# Editing a minibinder against a PNKP phosphatase domain protein

The target is the polynucleotide kinase PNKP phosphatase domain-containing protein from Methylophaga aminisulfidivorans.

Target sequence: MTDKPLYIFDIDGTLANIEHRLHFIKSEKQDWESFNKECFYDQPYKDICFLAMSLMMSSDVYFFTGRMDKPEDEVRINTWKWLERNLNSYIDEERLVMRANSDYRPDDIVKEEMYKNMLQEDKDRLICVFDDRQRVVDMWRSIGVRCLQVKEGDY

Starting binder: MSKKDKQLLKQLEEKDEEYNELSKELKKDDDDDDDDIKEIKEQIKDFQNFLSKFKKQLKKQIKK

Co-folded model of the target and the binder:
Amino acid sequence: MTDKPLYIFDIDGTLANIEHRLHFIKSEKQDWESFNKECFYDQPYKDICFLAMSLMMSSDVYFFTGRMDKPEDEVRINTWKWLERNLNSYIDEERLVMRANSDYRPDDIVKEEMYKNMLQEDKDRLICVFDDRQRVVDMWRSIGVRCLQVKEGDY
Amino acid sequence: MSKKDKQLLKQLEEKDEEYNELSKELKKDDDDDDDDIKEIKEQIKDFQNFLSKFKKQLKKQIKK
């Protein structure tokens, strides 16, 4: 049985800067299709991406994201391609865990469920989670999982 | 401090040391006016500052 460490990274606000596409949903006429499809063009937060790349060399790295897996907007495939490009690595598709289509619950609820659905051996290997949203960070810490918050003061 | 916390701190320290060695290698080059080299040196410094923030955050959490 492996003792290989396991890490979880959030995507939006952690690995990926989504500011360039916020305008699609802040207008009165919200354009969710464009917002979702433009995720392929997110700029990386280089330092956290480098950390993820470094950890991938010796650890299992998973990506838990609140991005909705909406097939008609190609969110899953564009997110997966974005990860491979910006982490310069093949990413096993099972390592990308996304909010299910039509699941509108808050991010902390969705990510706690993702955690609960993990195999116990993976939970036992989980060293740390990286996330930027205070609500999600608080959830991880409340269930005894070490969480390092990527951005402070902007939430 | 838990076994998981020790392993995390060790990983952050090892990465920081790796970049210290890279910085030393870059200072040995006589081509130190290259704009590409200057950009790489800045990226190393930024990343080490980033790692320092995580190390501080982890240490605060451990003390609680």

Every structure here, and every verdict on whether an edit helps or hurts binding, is computed rather than measured.

## Step 1: K53→N

Binder K53 has no stable contact with the target. As a result of the edit, predicted affinity holds. N53 only grazes target Q149, so this position probably contributes little either way. The starting design remains the parent.

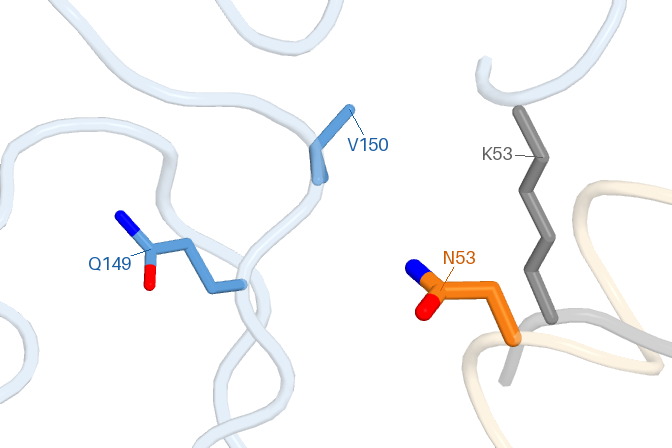
K53→N near target Q149 and V150, with the old side chain gray, the new one orange and target residues blue. Here and below, any dashes link polar atoms that lie close in one sampled model; the description keeps to bonds found in a majority of the models.

## Step 2: F54→D

Binder F54 rests against target I48, L51, F130, L148 and V150. Introduced into this binder, aspartate is a major setback for predicted binding, and no reliable pose emerges. The likely problem is pushing a short, charged side chain into a hydrophobic patch with nothing to compensate for the water it sheds. The edit is dropped.

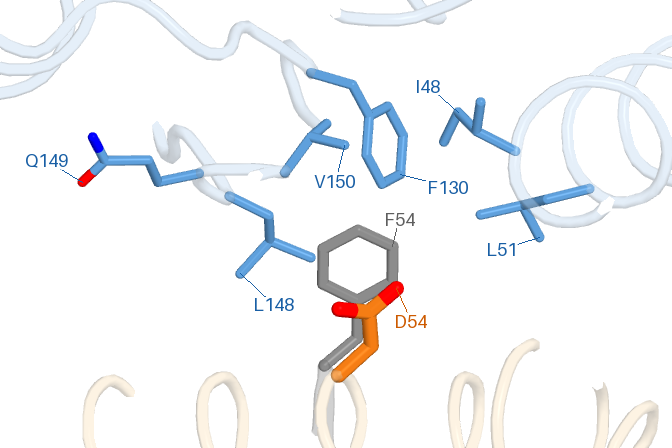
F54→D, overlaid on the parent's pose, among target I48, L51, F130, L148 and V150.

## Step 3: Q11→L/Q57→E/I62→L

Binder Q11 touches target L55 and hydrogen-bonds to S58. Binder Q57 hydrogen-bonds to target R141 and the Q149 backbone while packing against L148 and Q149, and binder I62 brushes target R146. Under these edits, the modelled interface becomes weaker.

L11 packs against target Y7 and L55, L62 still brushes R146, and E57 ends up near the target's like-charged E152. Lost hydrogen bonds and charge repulsion are plausible causes, though I can't separate the edits. The parent stays.

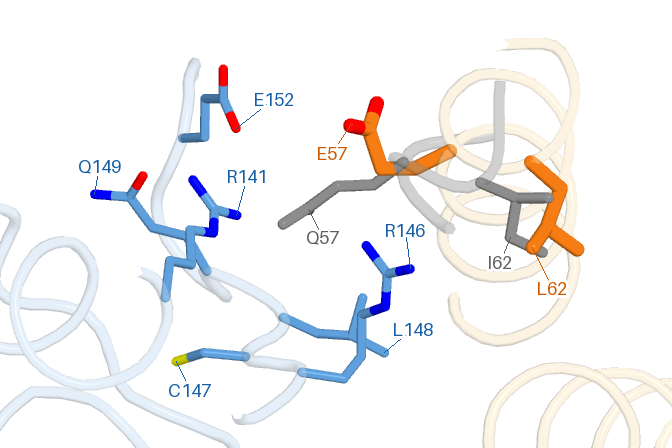
Q57→E and I62→L near target R141, R146, L148, Q149 and E152.

## Step 4: Q43→S/L51→F/L58→M

Binder Q43 and L51 graze target K46 and L51 respectively, and binder L58 leans on target R146. With these edits, predicted affinity decreases.

S43 and F51 remain marginal, and M58 contacts target L148 instead. Meanwhile binder F54 loses target I48 and L148, so disturbed hydrophobic packing may be the cost. None of the edits is kept.

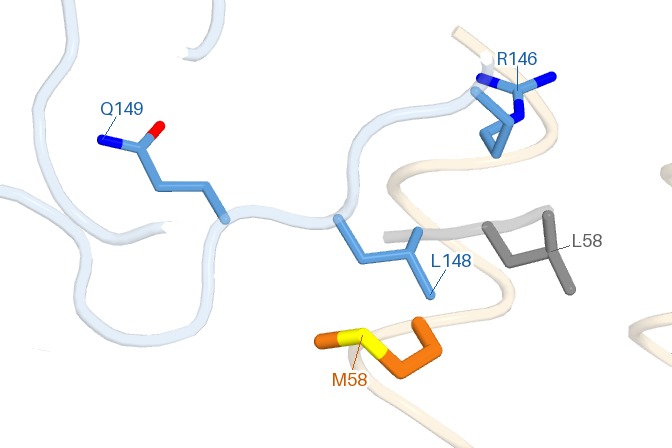
L58→M beside target R146, L148 and Q149.

## Step 5: F47→Y/F50→Y/F54→E

Binder F47 covers target D47, F50 and L51, binder F50 covers target D47, I48 and L51, and binder F54 sits in its hydrophobic patch. This set is a severe setback for predicted binding and gives no trustworthy pose. Given step 2, I suspect the carboxylate at 54, although the new hydroxyls could also hurt. The parent is unchanged.

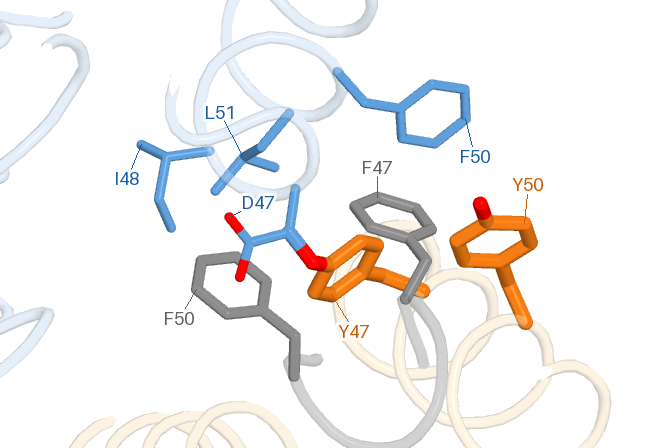
F47→Y and F50→Y near target D47, I48, F50 and L51.

## Step 6: Q43→D/F47→N

Binder Q43 just reaches target K46, and binder F47 lies against target D47, F50 and L51. Under this pair, the interface is predicted to become stronger, and the variant becomes the parent.

D43 has no stable contact, and N47 keeps only target F50. On the first helix, binder L8 trades target C128 for Y7 and L55, and binder Q11 gains a hydrogen bond to target Y7. The edited residues' own contacts don't explain the gain, which may come from the binder seating differently.

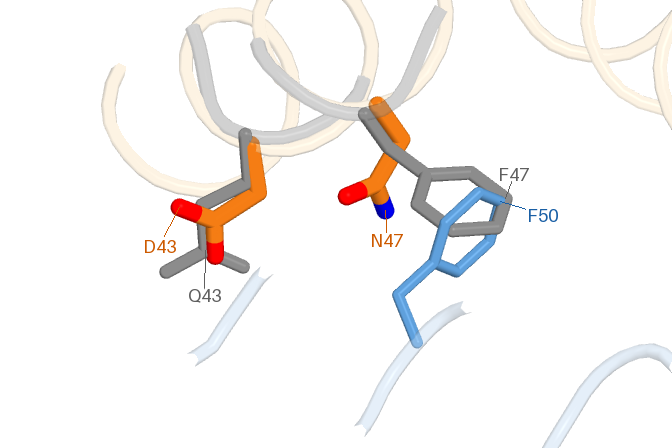
F47→N and Q43→D with target F50, the old binder overlaid on the new pose.

## Step 7: D5→E/L8→W/L51→R

Binder D5 forms a salt bridge with target R146, binder L8 packs against target Y7 and L55, and binder L51 touches target F50. As a result of these edits, predicted affinity falls sharply, with no dependable pose. Tryptophan may be too bulky, arginine may suit a nonpolar contact poorly, or the longer acid may misalign the bridge. All are discarded.

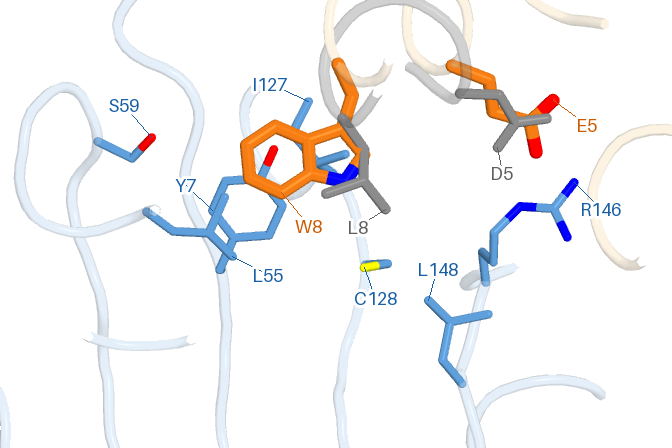
L8→W and D5→E, overlaid on the parent's pose, near target Y7, L55, I127, C128 and R146.

## Step 8: D5→M/Q7→I/F54→H

Binder D5 pairs with target R146, binder Q7 touches target P5 and I127, and binder F54 now contacts target L51 and Y155. The combination is a large setback for computed binding, and its pose is unresolved. Methionine cannot form the salt bridge, and histidine is another polar residue at 54, so either could be responsible. The parent stands.

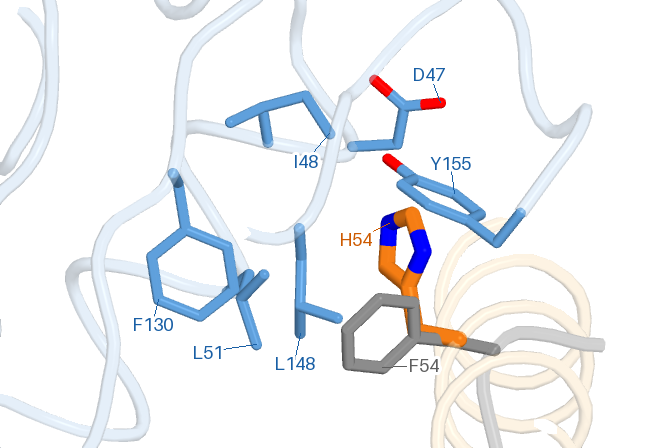
F54→H, overlaid on the parent's pose, near target L51, F130, L148 and Y155.

## Step 9: Q11→A

In this parent, binder Q11 hydrogen-bonds to target Y7, S58 and S59 and packs against Y7 and L55. Under alanine, the modelled interface becomes far weaker, with no credible pose. A methyl group offers neither glutamine's reach nor its amide, which suggests Q11 helps anchor the first helix. The glutamine stays.

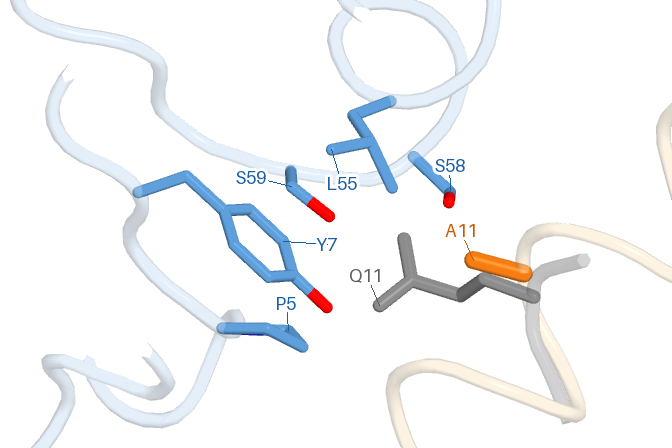
Q11→A facing target Y7, L55, S58 and S59.

## Step 10: Q11→K/L12→Y/Y19→H

Binder Q11 has the contacts just described, binder L12 skims target L51, and binder Y19 rests on target F50. With these edits, predicted affinity drops steeply, and the binder cannot be placed reliably. Lysine has length but cannot accept hydrogen bonds as glutamine does, which may matter, though the other edits could share the blame. The set is dropped.

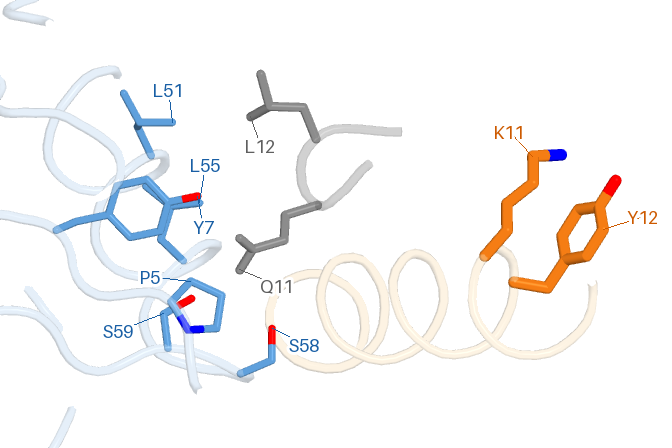
Q11→K and L12→Y, overlaid on the parent's pose, near target Y7, L51, L55, S58 and S59.

## Step 11: K4→Y/F50→L

Binder K4 hydrogen-bonds to the backbone of target D124 and L126 and lies along L126 and I127. Binder F50 spans target D47, I48, F50, L51 and Y155. Introduced together, the edits are a major setback for predicted binding.

The pose shifts, Y4 only brushes target D124, and L50 keeps just target D47, I48 and L51. Losing lysine's bonds to backbone carbonyls and shrinking a broad aromatic contact probably both count. The parent is retained.

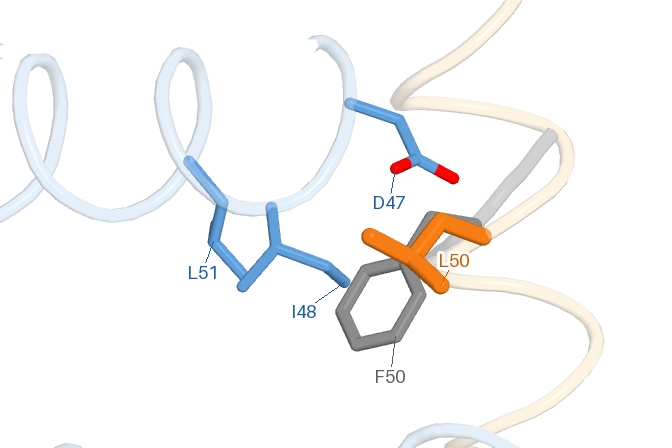
F50→L against target D47, I48 and L51, the old binder overlaid on the new pose.

## Step 12: Q61→E

Binder Q61 currently packs against target L148. Under glutamate, the interface is expected to become stronger. E61 keeps that packing and adds a salt bridge to target R141. Since the two side chains are nearly the same shape, the new charge pair is the likely benefit. This variant becomes the parent.

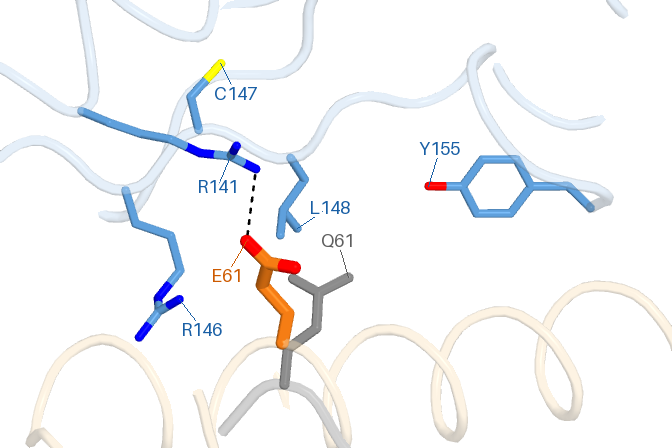
Q61→E near target R141, R146 and L148.

## Step 13: D5→Y/Q7→F

Binder D5 packs and pairs with target R146, and binder Q7 touches target P5 and I127. As a result of these edits, predicted affinity decreases greatly.

Y5 packs against target C128, R146 and L148, and F7 against I127. However, the bridge at position 5 is gone, and binder E61 loses target R141 and L148. Aromatic packing apparently cannot replace those charge pairs, and neither edit is kept.

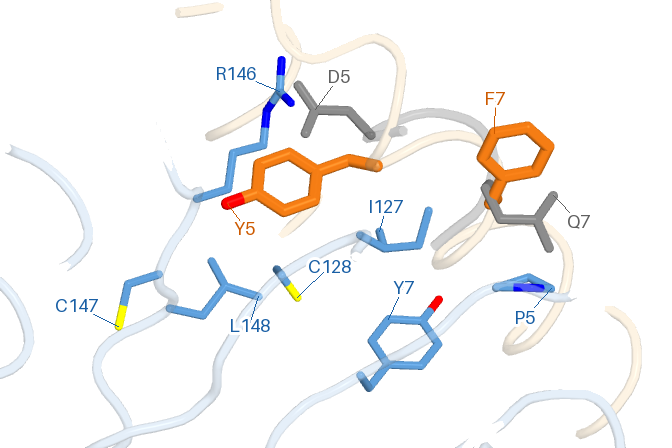
D5→Y and Q7→F near target P5, I127, C128, R146 and L148.

## Step 14: K15→L

Binder K15 lies against target F50 and S54. Introduced into this parent, leucine is a large setback for predicted binding. L15 retains only target S54, and binder L8 loses target L55. Those modest changes don't fully explain so big a drop. The parent stays.

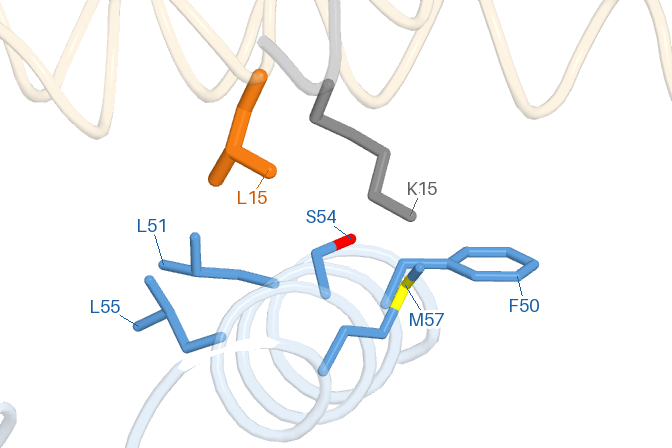
K15→L near target F50, S54 and L55.

## Step 15: K53→N

Binder K53 still lacks a stable target contact. Under this edit, the modelled interface becomes neither stronger nor weaker. N53 has no lasting partner either, consistent with an exposed position, and the edit is not adopted.

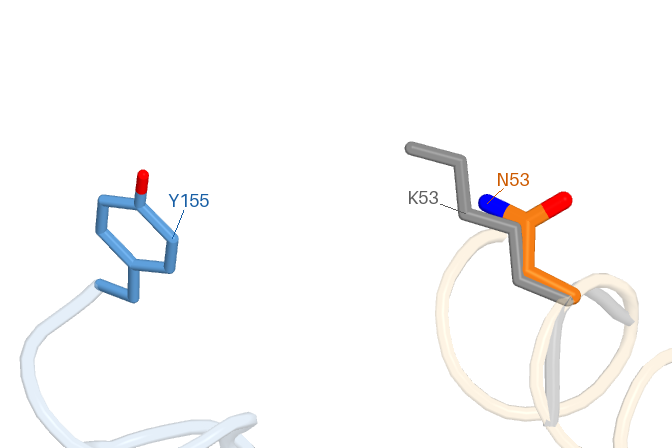
K53→N with target Y155.

## Step 16: K15→L/Q48→I/F54→L

Binder K15 touches target F50 and S54, binder Q48 has no stable target contact, and binder F54 packs against target L51, F130 and L148. With these edits, predicted affinity increases, making this the new parent.

L15 contacts target S54 and L55, I48 has no steady partner, and L54 keeps only target L148. Binder L8 moves from target Y7 and L55 to I127 and C128, and binder K4 adds a hydrogen bond to the target's K123 backbone.

K15→L was very costly alone, so its effect evidently depends on context. Perhaps the smaller, still hydrophobic residue at 54 lets the helices settle differently, but no single edit can take the credit.

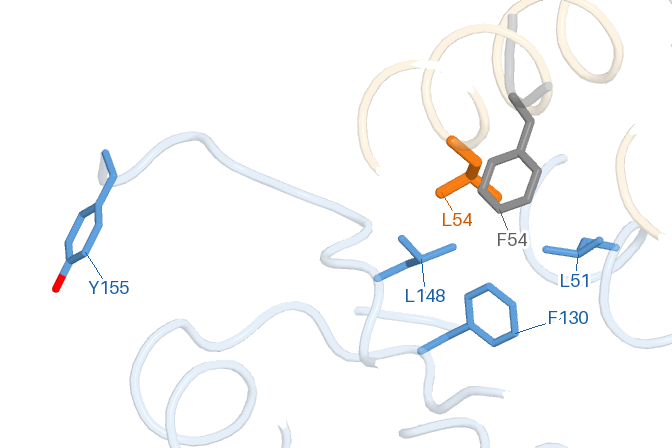
F54→L near target L51, F130, L148 and Y155.

## Step 17: L58→A

Binder L58 leans on target R146. Introduced here, alanine is a neutral change for predicted binding. A58 touches target L148 instead, suggesting that leucine's bulk is dispensable. The parent keeps L58.

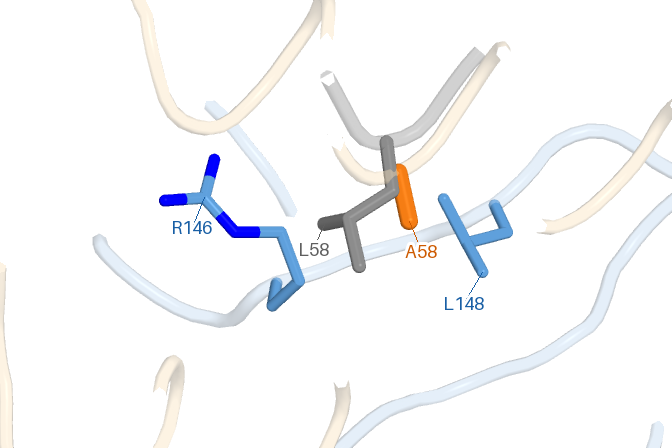
L58→A beside target R146 and L148.

## Step 18: E39→Q/K53→N

Binder E39 forms a salt bridge with target K46, while binder K53 has no steady contact. Under this pair, predicted interface strength is essentially unchanged. Q39 only grazes target K46, and N53 hydrogen-bonds to the target's D154 backbone. Either both changes are minor or they cancel, and the parent stays.

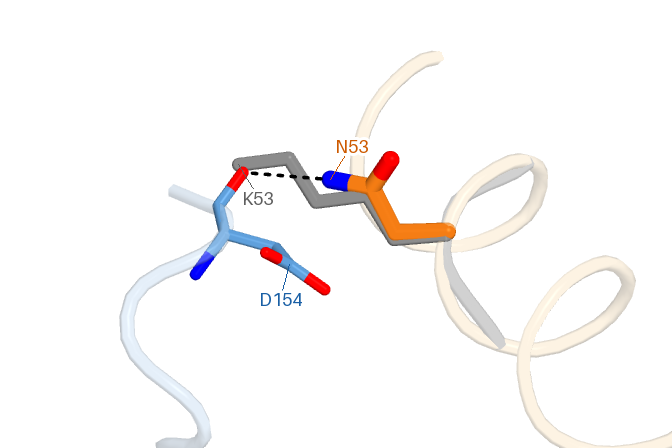
K53→N beside target D154.

## The resulting design

The best design comes from step 16 and carries K15→L/Q43→D/F47→N/Q48→I/F54→L/Q61→E. It is predicted to bind far better than the start, with a confidently modelled interface.

Final binder: MSKKDKQLLKQLEELDEEYNELSKELKKDDDDDDDDIKEIKEDIKDNINFLSKLKKQLKKEIKK

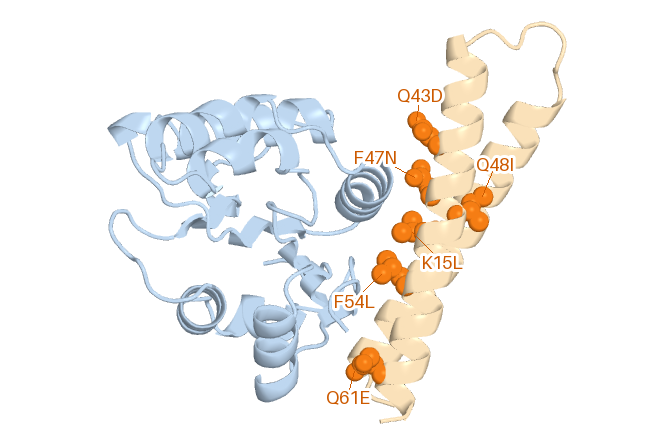
The final complex, with the target pale blue, the binder pale orange and side chains that differ from the start as orange spheres.

## What this target wants

The predictions favor hydrophobic side chains in the middle of the interface, with phenylalanine at binder 50 against target I48 and L51, and leucine or phenylalanine at binder 54 against target L148. Every variant with a polar or charged residue at 54 fares much worse.

Around that core, they favor acids facing the target's arginines. Binder E61 with target R141 is the one gain traced to a single edit, and binder D5 pairs with target R146. Binder 57 looks better as a hydrogen-bonding glutamine than as an acid near target E152, although that edit was never isolated.

On the first helix, the models favor lysine at 4 for the target backbone around D124, leucine at 8 against target I127 and C128, and glutamine at 11 beside target L55. Every replacement of binder K4, D5, L8 or Q11 comes with a predicted loss, though only Q11→A was tried alone. Binder 53 and 58 appear tolerant, while leucine at 15 is best avoided without the edits that accompanied it.